# A helical minibinder against a Limosilactobacillus fermentum methyltransferase

The starting design is a 70-residue minibinder that lays two helices against a class I SAM-dependent methyltransferase from Limosilactobacillus fermentum. Every structure and outcome here comes from a computational prediction, and nothing has been measured experimentally.

Target sequence: MQSTKYKLIDRVVGETRLAATDQVLDLGCGHGAVMLAVAKHLEAPGKVTGVDIWKKVDQAGNSQAATQAVIEAAGVSQVAQLQTADMTALPFNDNQFDAVFASLSLHNVKPKQARRQALTEALRVLKPGGRLVIIDIEHSGEYRRALATLGAQEIEVINAGLDGVYGVMVTRVLTASK

Starting binder: MITEEEYTEVLFLNFERQRRIYRGILREYHRARGRLTRAEAADMLEDAIYALDDVEMALEEYIRQLKRMA

A model of the two together, with the target as the first chain:
């Protein structure tokens, strides 16, 4: 049974309109919330790859093994896989993914130059016409300006509404295409 | 689940938070200005521009919400 905190993620993933065979990357996947939401839309050979460095994470017990167990318990191992990687230097080819997600992960990357490098890498691994989706509580102005400079198209920033409120902080959803 | 009126207050408080961040960057810039290299000054002022974008977005979100509730 999914927690109500995943309502925003499910909505955002649904609005992305993934094809069943899409190749999807989740940057800073943590405990796998985005990966699980994405996996609902995929059928082999479609795949979501989640990357994390697995240290200084914001969740107790977070490790690759713990997240792998979540994937296995959800029954989505056929379309979901994990890999250790730094989002500022991704071990993937140019133009490899149909969509790239980053949910509540980019704001932990410091300093802003490293966040800029992560955005550069996200666009590099996206296919032409591929979509970048960032869900975050900070830095939307930075992301928007950086992505425009990097040549991303159709950049939109929207407020996530009631489902995205954390105390006095709001969540924004940035979408863009390569 | 919060109400529409509680959400409206959250948007105002978020605007206030973003404004404080922007002002804090400018205060730090003024405090350090005589000791910064040109590159450091540009970098700090770039942070201020990013924060100003966030203030504008937060204010627009609040204004839009007030209009919806009218």
């Amino acid at each position: 049974m999914q927690s109500t905190k995943y309502k925003l993620i499910d909505r955002v993933v649904g609005e992305t309109r993934l094809a069943a065979t899409d190749q999807v990357l989740d940057l800073g996947c943590g405990h796998g919330a985005v990966m699980l939401a994405v996996a609902k839309h995929l059928e082999a050979p479609g795949k979501v790859t989640g990357v994390d460095i697995w240290k200084k994470v914001d969740q107790a017990g977070n490790s690759q093994a713990a997240t792998q167990a979540v994937i296995e318990a959800a029954g989505v191992s056929q379309v979901a896989q994990l890999q250790t990687a730094d989002m500022t230097a991704l071990p993937f080819n140019d133009n490899q993914f149909d969509a790239v997600f980053a949910s509540l992960s980019l704001h932990n990357v410091k300093p802003k130059q490293a966040r800029r490098q992560a955005l550069t890498e996200a666009l590099r691994v996206l296919k032409p016409g591929g979509r970048l989706v960032i869900i975050d509580i900070e830095h939307s102005g930075e992301y928007r300006r950086a992505l425009a400079t990097l040549g991303a198209q159709e950049i939109e920033v929207i407020n996530a509404g009631l489902d995205g409120v954390y105390g006095v902080m709001v969540t924004r959803v940035l979408t863009a295409s390569k | 689940m919060i109400t529409e009126e509680e959400y409206t207050e959250v948007l105002f408080l978020n605007f206030e938070r973003q404004r404080r961040i922007y002002r804090g960057i400018l205060r730090e810039y003024h405090r350090a200005r005589g000791r910064l290299t040109r590159a450091e000054a540009a970098d700090m002022l770039e942070d201020a521009i990013y924060a100003l974008d966030d203030v504008e977005m937060a204010l627009e979100e609040y204004i839009r919400q007030l209009k919806r509730m009218a």

The binder's first helix and the loop before it lie along a largely hydrophobic target loop that includes Leu162, Val165, Val168 and Val170. Its second helix presents acidic side chains to the target's Lys112, Arg144, Arg145 and Arg172. Throughout, residues numbered above 100 are the target's, and the rest are the binder's.

## The second helix at Lys112 and Arg145

The first variant makes the change Glu46→Ala, at a glutamate that forms a salt bridge with Lys112. This is computed to be unfavorable. Ala46 rests against Arg145, while Asp43 leaves Lys112 and joins Asp47 in pairing with that arginine. Tyr7 also loses its hydrogen bond to Asn159, so the cost may reflect a wider shift of the interface.

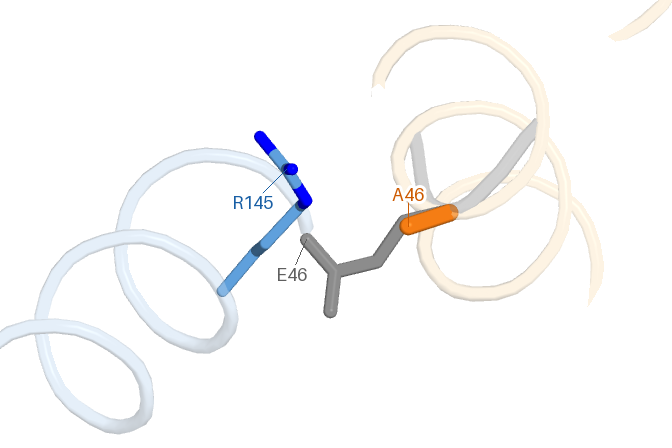
Glu46→Ala near Arg145, with the old binder laid onto the new pose, the old side chain gray, the new one orange and target residues blue. Dashes in these pictures mark polar contacts in a single prediction; some don't hold up in repeat predictions, and the text doesn't count them.

Next come Thr3→Met, Asp43→Glu, Tyr50→His and Asp53→Ser together. Thr3 grazes Leu162, Asp43 bonds to Lys112 and Gln113, Tyr50 lies against Glu142 and Arg145, and Asp53 pairs with Arg144 and Arg145. The set is computed to be strongly unfavorable, and the binder has no reliable placement. Losing the charge of Asp53 could matter, but no one change can be singled out.

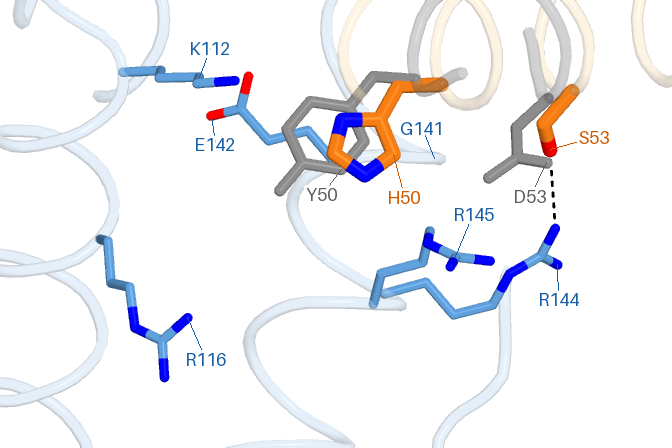
Tyr50→His and Asp53→Ser, with the target's Lys112, Gly141, Glu142, Arg144 and Arg145.

Tyr50→Asp, made alone, replaces the ring lying against Glu142 and Arg145 with a short acid. It is computed to be favorable and is carried forward. Asp50 keeps both neighbors, reaches Gly141 and forms a salt bridge with Arg145. That pairing probably explains the gain, which comes even though Glu46 lets go of Lys112 and Asp43 loses its hydrogen bonds.

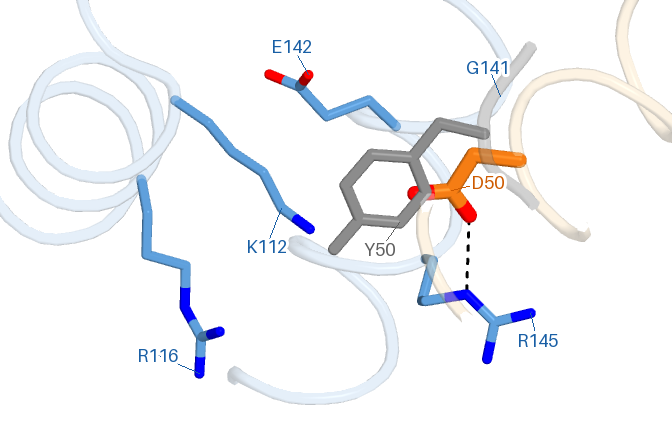
Tyr50→Asp among the target's Lys112, Gly141, Glu142 and Arg145.

Asp50→His then exchanges this partner of Arg145 for an imidazole. Against the best design so far, the change is computed to be strongly unfavorable. His50 still touches Glu142 and Arg145, but the salt bridge and the Gly141 contact are gone. A polar ring may offer neither an acid's attraction nor good hydrophobic packing, though the contacts alone do not explain so large a drop.

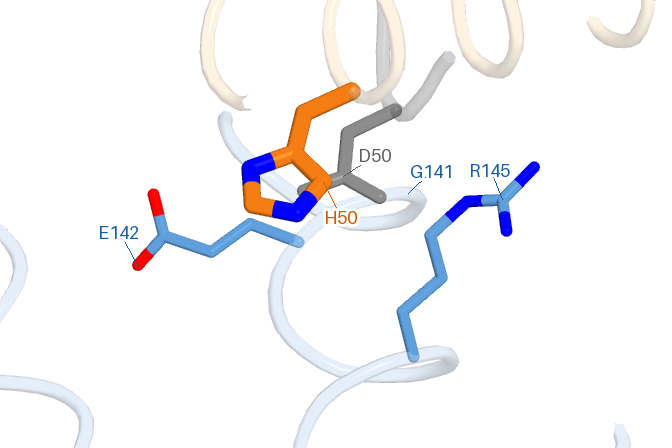
Asp50→His beside the target's Gly141, Glu142 and Arg145.

## The hydrophobic loop and the strands beside it

Tyr7→Phe is paired with Asp43→Ser. Tyr7 hydrogen-bonds to Asn159 and nestles against Gly161, Leu162 and Val165, while Asp43 pairs with Lys112. The variant is computed to be about neutral and is not kept. Phe7 retains the packing without the hydrogen bond, Ser43 makes no lasting contact, and Asp50 picks up Lys112. The ring seems to matter more than its hydroxyl, and neighboring acids may cover for one another.

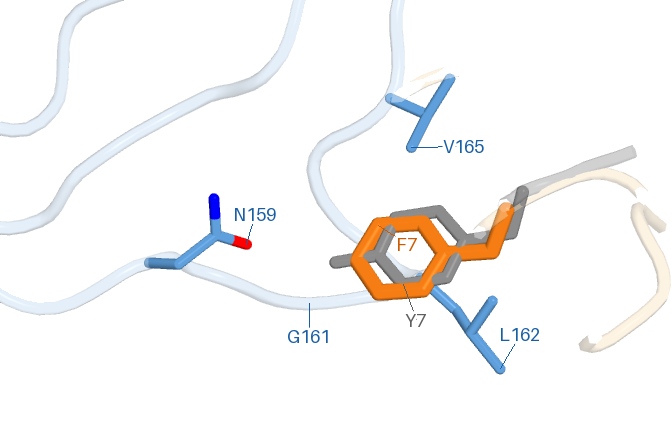
Tyr7→Phe with the target's Asn159, Gly161, Leu162 and Val165.

Asn14→Trp enlarges a residue that sits against Val170, and is computed to be unfavorable. The indole extends to Ile137 and Met169, but Arg17 loses Met169, and Glu61 loses its bonds to Asn159 and Arg172. The bulk probably disturbs more useful interactions than it adds.

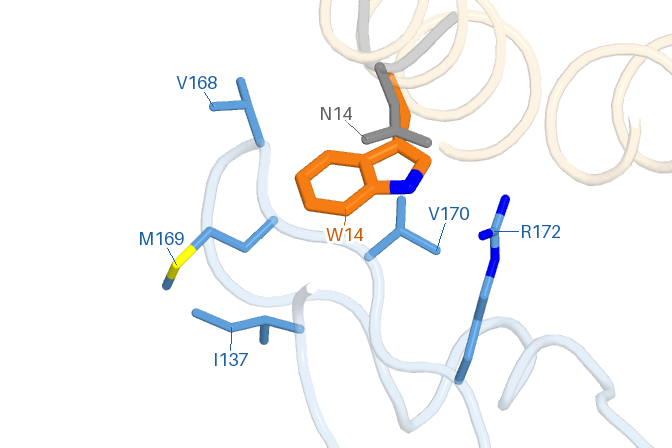
Asn14→Trp with the target's Ile137, Val168, Met169, Val170 and Arg172.

Another variant combines Ile2→Leu, at a residue touching Leu162 and Val165, with Met57→Tyr, at one lying over Ser140, Val157 and Arg172. The pair is computed to be unfavorable. Both new residues keep the old neighbors, and Tyr57 adds a hydrogen bond to Arg144. Elsewhere, Lys112 passes from Asp43 to Asp50, and Asp53 leaves Gly141. None of this clearly accounts for the result.

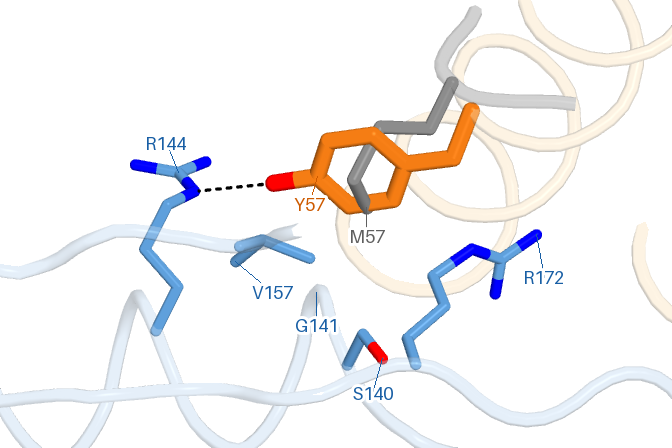
Met57→Tyr with the target's Ser140, Gly141, Arg144, Val157 and Arg172.

The same Met57→Tyr is tried with Asp43→Ser, which removes a partner of Lys112. This too is computed to be unfavorable. Tyr57 again bonds to Arg144 and Ser43 sits free, while Asp50 takes up Lys112 but comes close to Glu142. Repulsion between those acids may contribute, and neither variant tests the tyrosine alone.

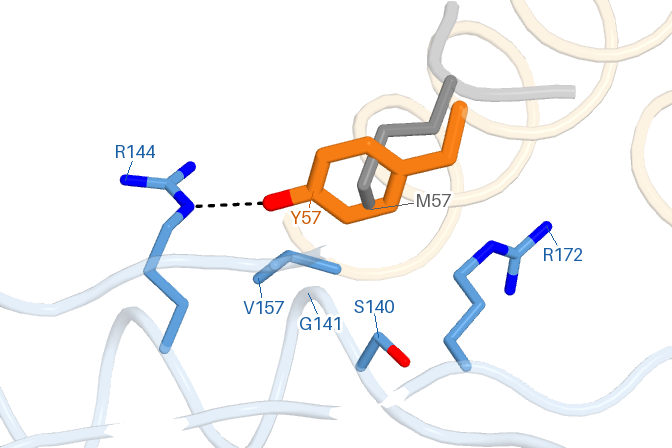
Met57→Tyr, in the variant with Ser43, beside the target's Ser140, Arg144, Val157 and Arg172.

Val10→Ala trims a side chain that fits against Val165 and Val168. The smaller residue is computed to be unfavorable. Ala10 only brushes Val168 and Val170, and although Leu11 now meets Val170, a methyl group probably leaves this hydrophobic patch underfilled.

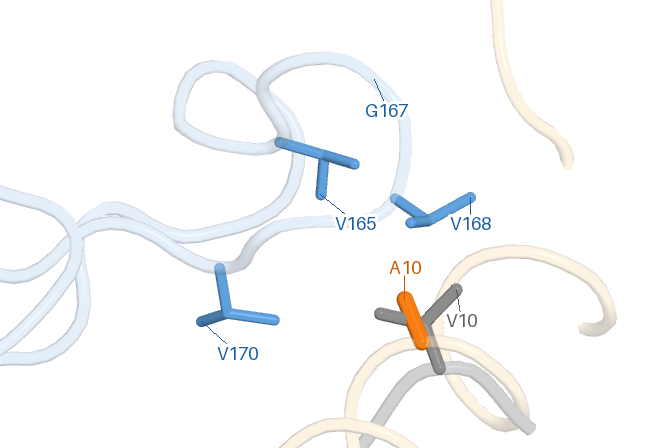
Val10→Ala with the target's Val165, Gly167, Val168 and Val170.

Glu61→Lys reverses the charge of a residue that hydrogen-bonds to Asn159 and pairs with Arg172. This is computed to be strongly unfavorable, leaving the binding geometry uncertain. The likely reason is that attraction to the arginine turns into repulsion.

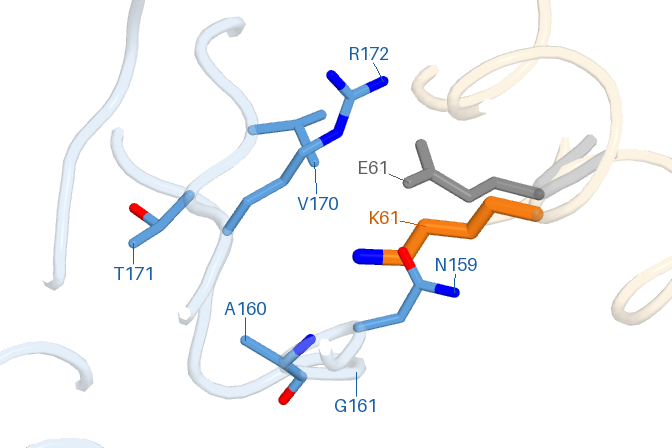
Glu61→Lys near the target's Asn159, Val170 and Arg172.

## Both helices around Arg145 and Arg172

The next variant carries Arg17→Leu, His30→Asp, Asp50→Phe and Met57→Tyr. Arg17 pairs with Glu138 and touches Met169, His30 has no regular target partner, Asp50 pairs with Arg145, and Met57 covers Ser140, Val157 and Arg172. The combination is computed to be favorable and becomes the best design so far.

Leu17 skims Val168 and Met169, Asp30 stays free, Phe50 lies against Glu142 and Arg145, and Tyr57 bonds to Arg144. Asn14 gains hydrogen bonds to Arg172 and the Val168 backbone, and Leu13 meets Val168, while Val10 loses Val168 and Asp54 loses Arg172. A better-seated first helix may be the benefit, but the credit belongs to the whole set. In this setting, position 50 evidently does not need a charge.

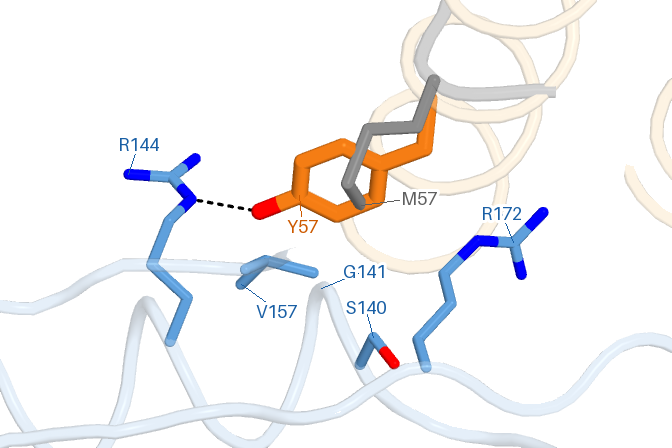
Met57→Tyr with the target's Ser140, Gly141, Arg144, Val157 and Arg172.

Ile49→Leu alters a residue at the very edge of contact with Arg145. It is computed to make little difference, so the isoleucine stays. Leu49 meets the arginine more fully, but such peripheral packing appears to add little.

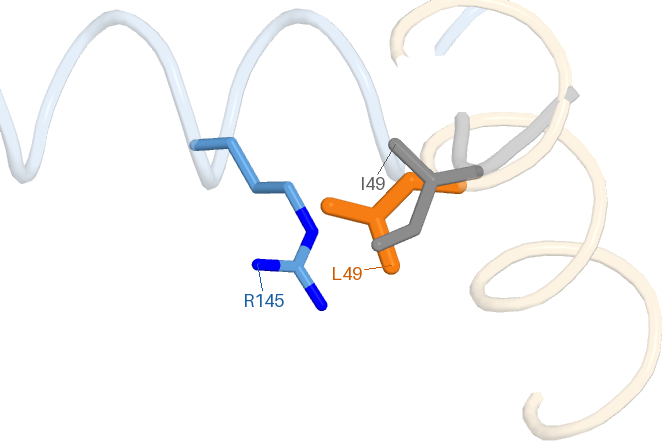
Ile49→Leu beside the target's Arg145.

Tyr7→Phe returns alongside Gln18→Glu. Tyr7 still bonds to Asn159 and touches Gly161, Leu162 and Val165, whereas Gln18 has no consistent contact. Together they are computed to be favorable, and both are kept. Phe7 preserves the packing, and Glu18 forms a salt bridge with Arg172. Since Phe7 was part of a neutral variant earlier, the new bridge is the likelier cause, though it is not tested separately.

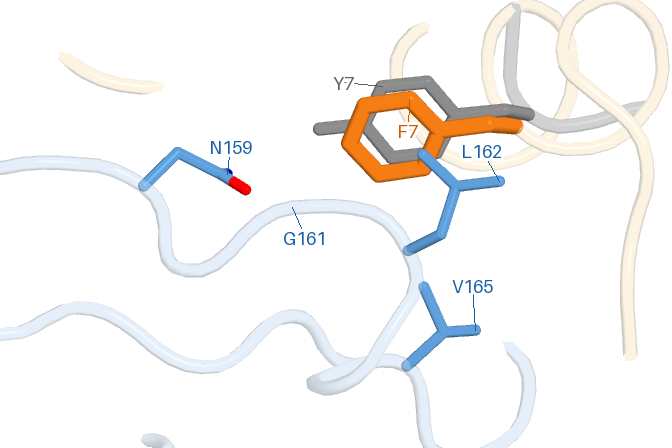
Tyr7→Phe against the target's Asn159, Gly161, Leu162 and Val165.

## The acidic face and its neighbors

Glu4→Asp, Leu17→Val, Glu46→Asn and Glu61→Arg are made together. Glu4 touches Leu162, Leu17 skims Val168 and Met169, Glu46 pairs with Lys112, and Glu61 holds Asn159 and Arg172. The variant is computed to be strongly unfavorable, with no dependable docking. The reversal at position 61 is the main suspect, given what lysine did there alone.

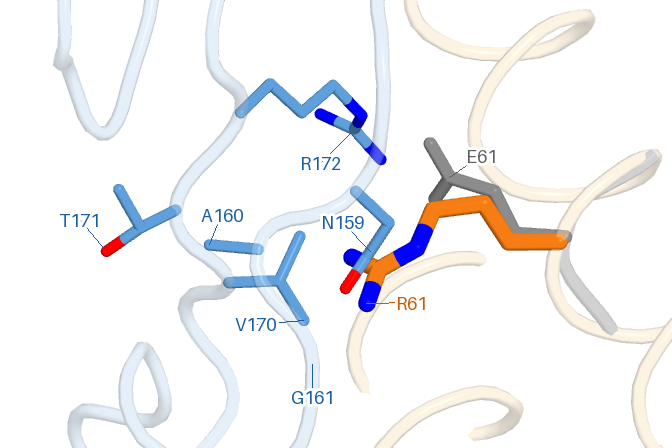
Glu61→Arg near the target's Asn159 and Arg172, with the variant laid onto the earlier design's pose.

Glu61→Arg also appears with Phe7→Leu, Asn14→Asp and Glu46→Asp. These additionally alter the ring against Leu162 and Val165, the amide bonded to Val168 and Arg172, and a partner of Lys112. Again the set is computed to be strongly unfavorable, and the binder's position is unresolved. A positive charge facing Arg172 could be enough, so the other changes cannot be judged.

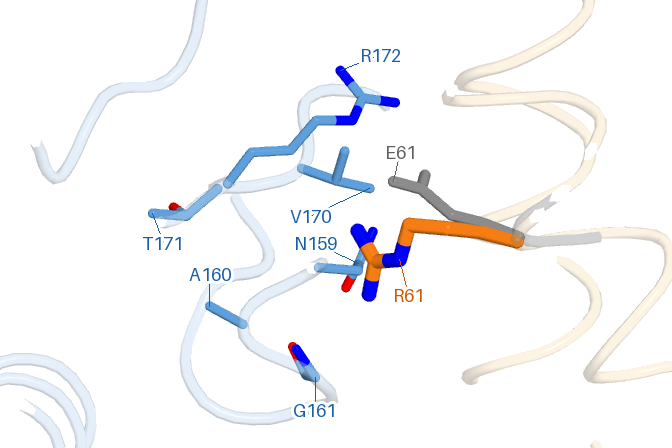
Glu61→Arg with the target's Asn159, Val170 and Arg172, the variant laid onto the earlier design's pose.

Asp47→Lys and Asp53→Leu replace acids paired with Lys112 and Arg145, respectively. This pair is computed to be strongly unfavorable, and no trustworthy complex emerges. Setting lysine against lysine while removing an arginine's partner probably spoils the charge match along the second helix.

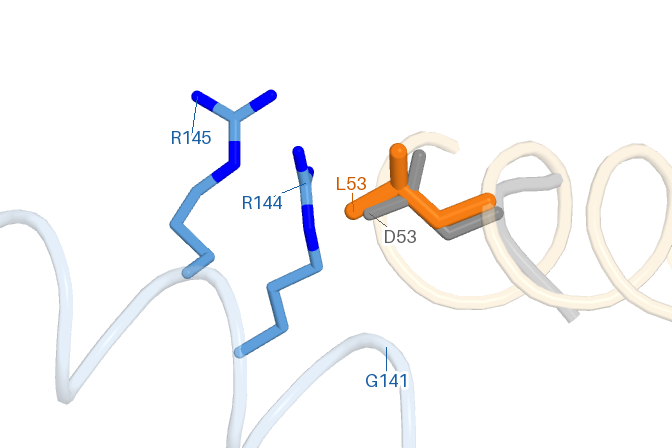
Asp53→Leu with the target's Gly141, Arg144 and Arg145.

Thr3→Phe, Glu18→Gln, Asp47→Arg and Asp54→Leu form another set. Thr3 grazes Leu162, Glu18 pairs with Arg172, Asp47 pairs with Lys112, and Asp54 hydrogen-bonds to the Gly141 backbone. The result is computed to be strongly unfavorable, again without a settled binding mode. Stripping acids from a face that meets basic residues is a plausible cause, but their individual shares are unknown.

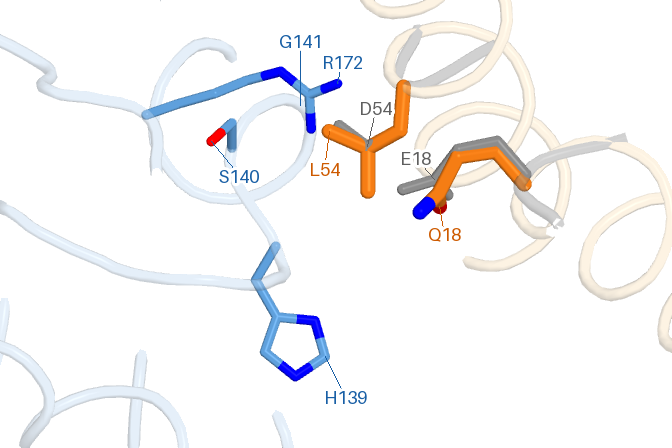
Asp54→Leu and Glu18→Gln near the target's His139, Ser140, Gly141 and Arg172, with the variant laid onto the earlier design's pose.

## What this target wants from a binder

The best design overall carries Tyr7→Phe, Arg17→Leu, Gln18→Glu, His30→Asp, Tyr50→Phe and Met57→Tyr relative to the start. It is computed to be much more favorable than the starting design, and its interface is predicted with confidence.

Final binder: MITEEEFTEVLFLNFELERRIYRGILREYDRARGRLTRAEAADMLEDAIFALDDVEYALEEYIRQLKRMA

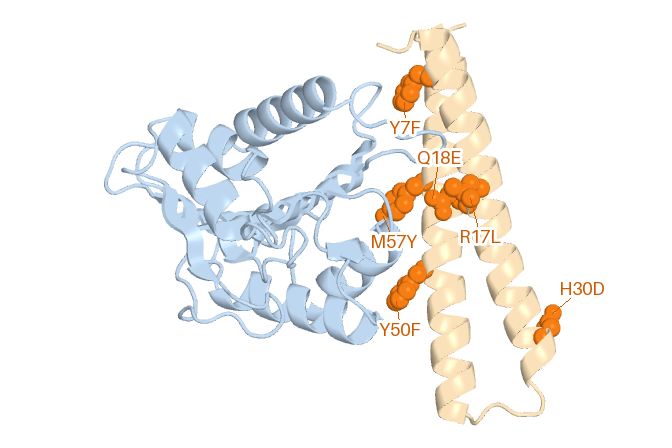
The final complex, with the target pale blue, the binder pale orange and side chains that differ from the start as orange spheres.

The predictions favor hydrophobic coverage of the loop from Leu162 to Val168, supplied by Ile2, Phe7, Val10 and Leu13. Position 7 suits an aromatic ring, position 10 needs more than alanine, and position 14 does better with a small hydrogen-bonding amide than with tryptophan.

Elsewhere they favor acids facing the target's basic residues: Glu61 and probably Glu18 at Arg172, Asp53 at Arg145, and Glu46 and Asp47 at Lys112, with Asp54 bonding to the Gly141 backbone. Asp43 appears more dispensable. Position 50 accepts aspartate or, with accompanying changes, phenylalanine, while histidine fares badly. Tyr57 fits the final combination but shows no independent benefit.

Above all, the predictions argue against a positive charge at position 61, and, on evidence from combined changes only, against one at position 47 or the removal of several acids at once.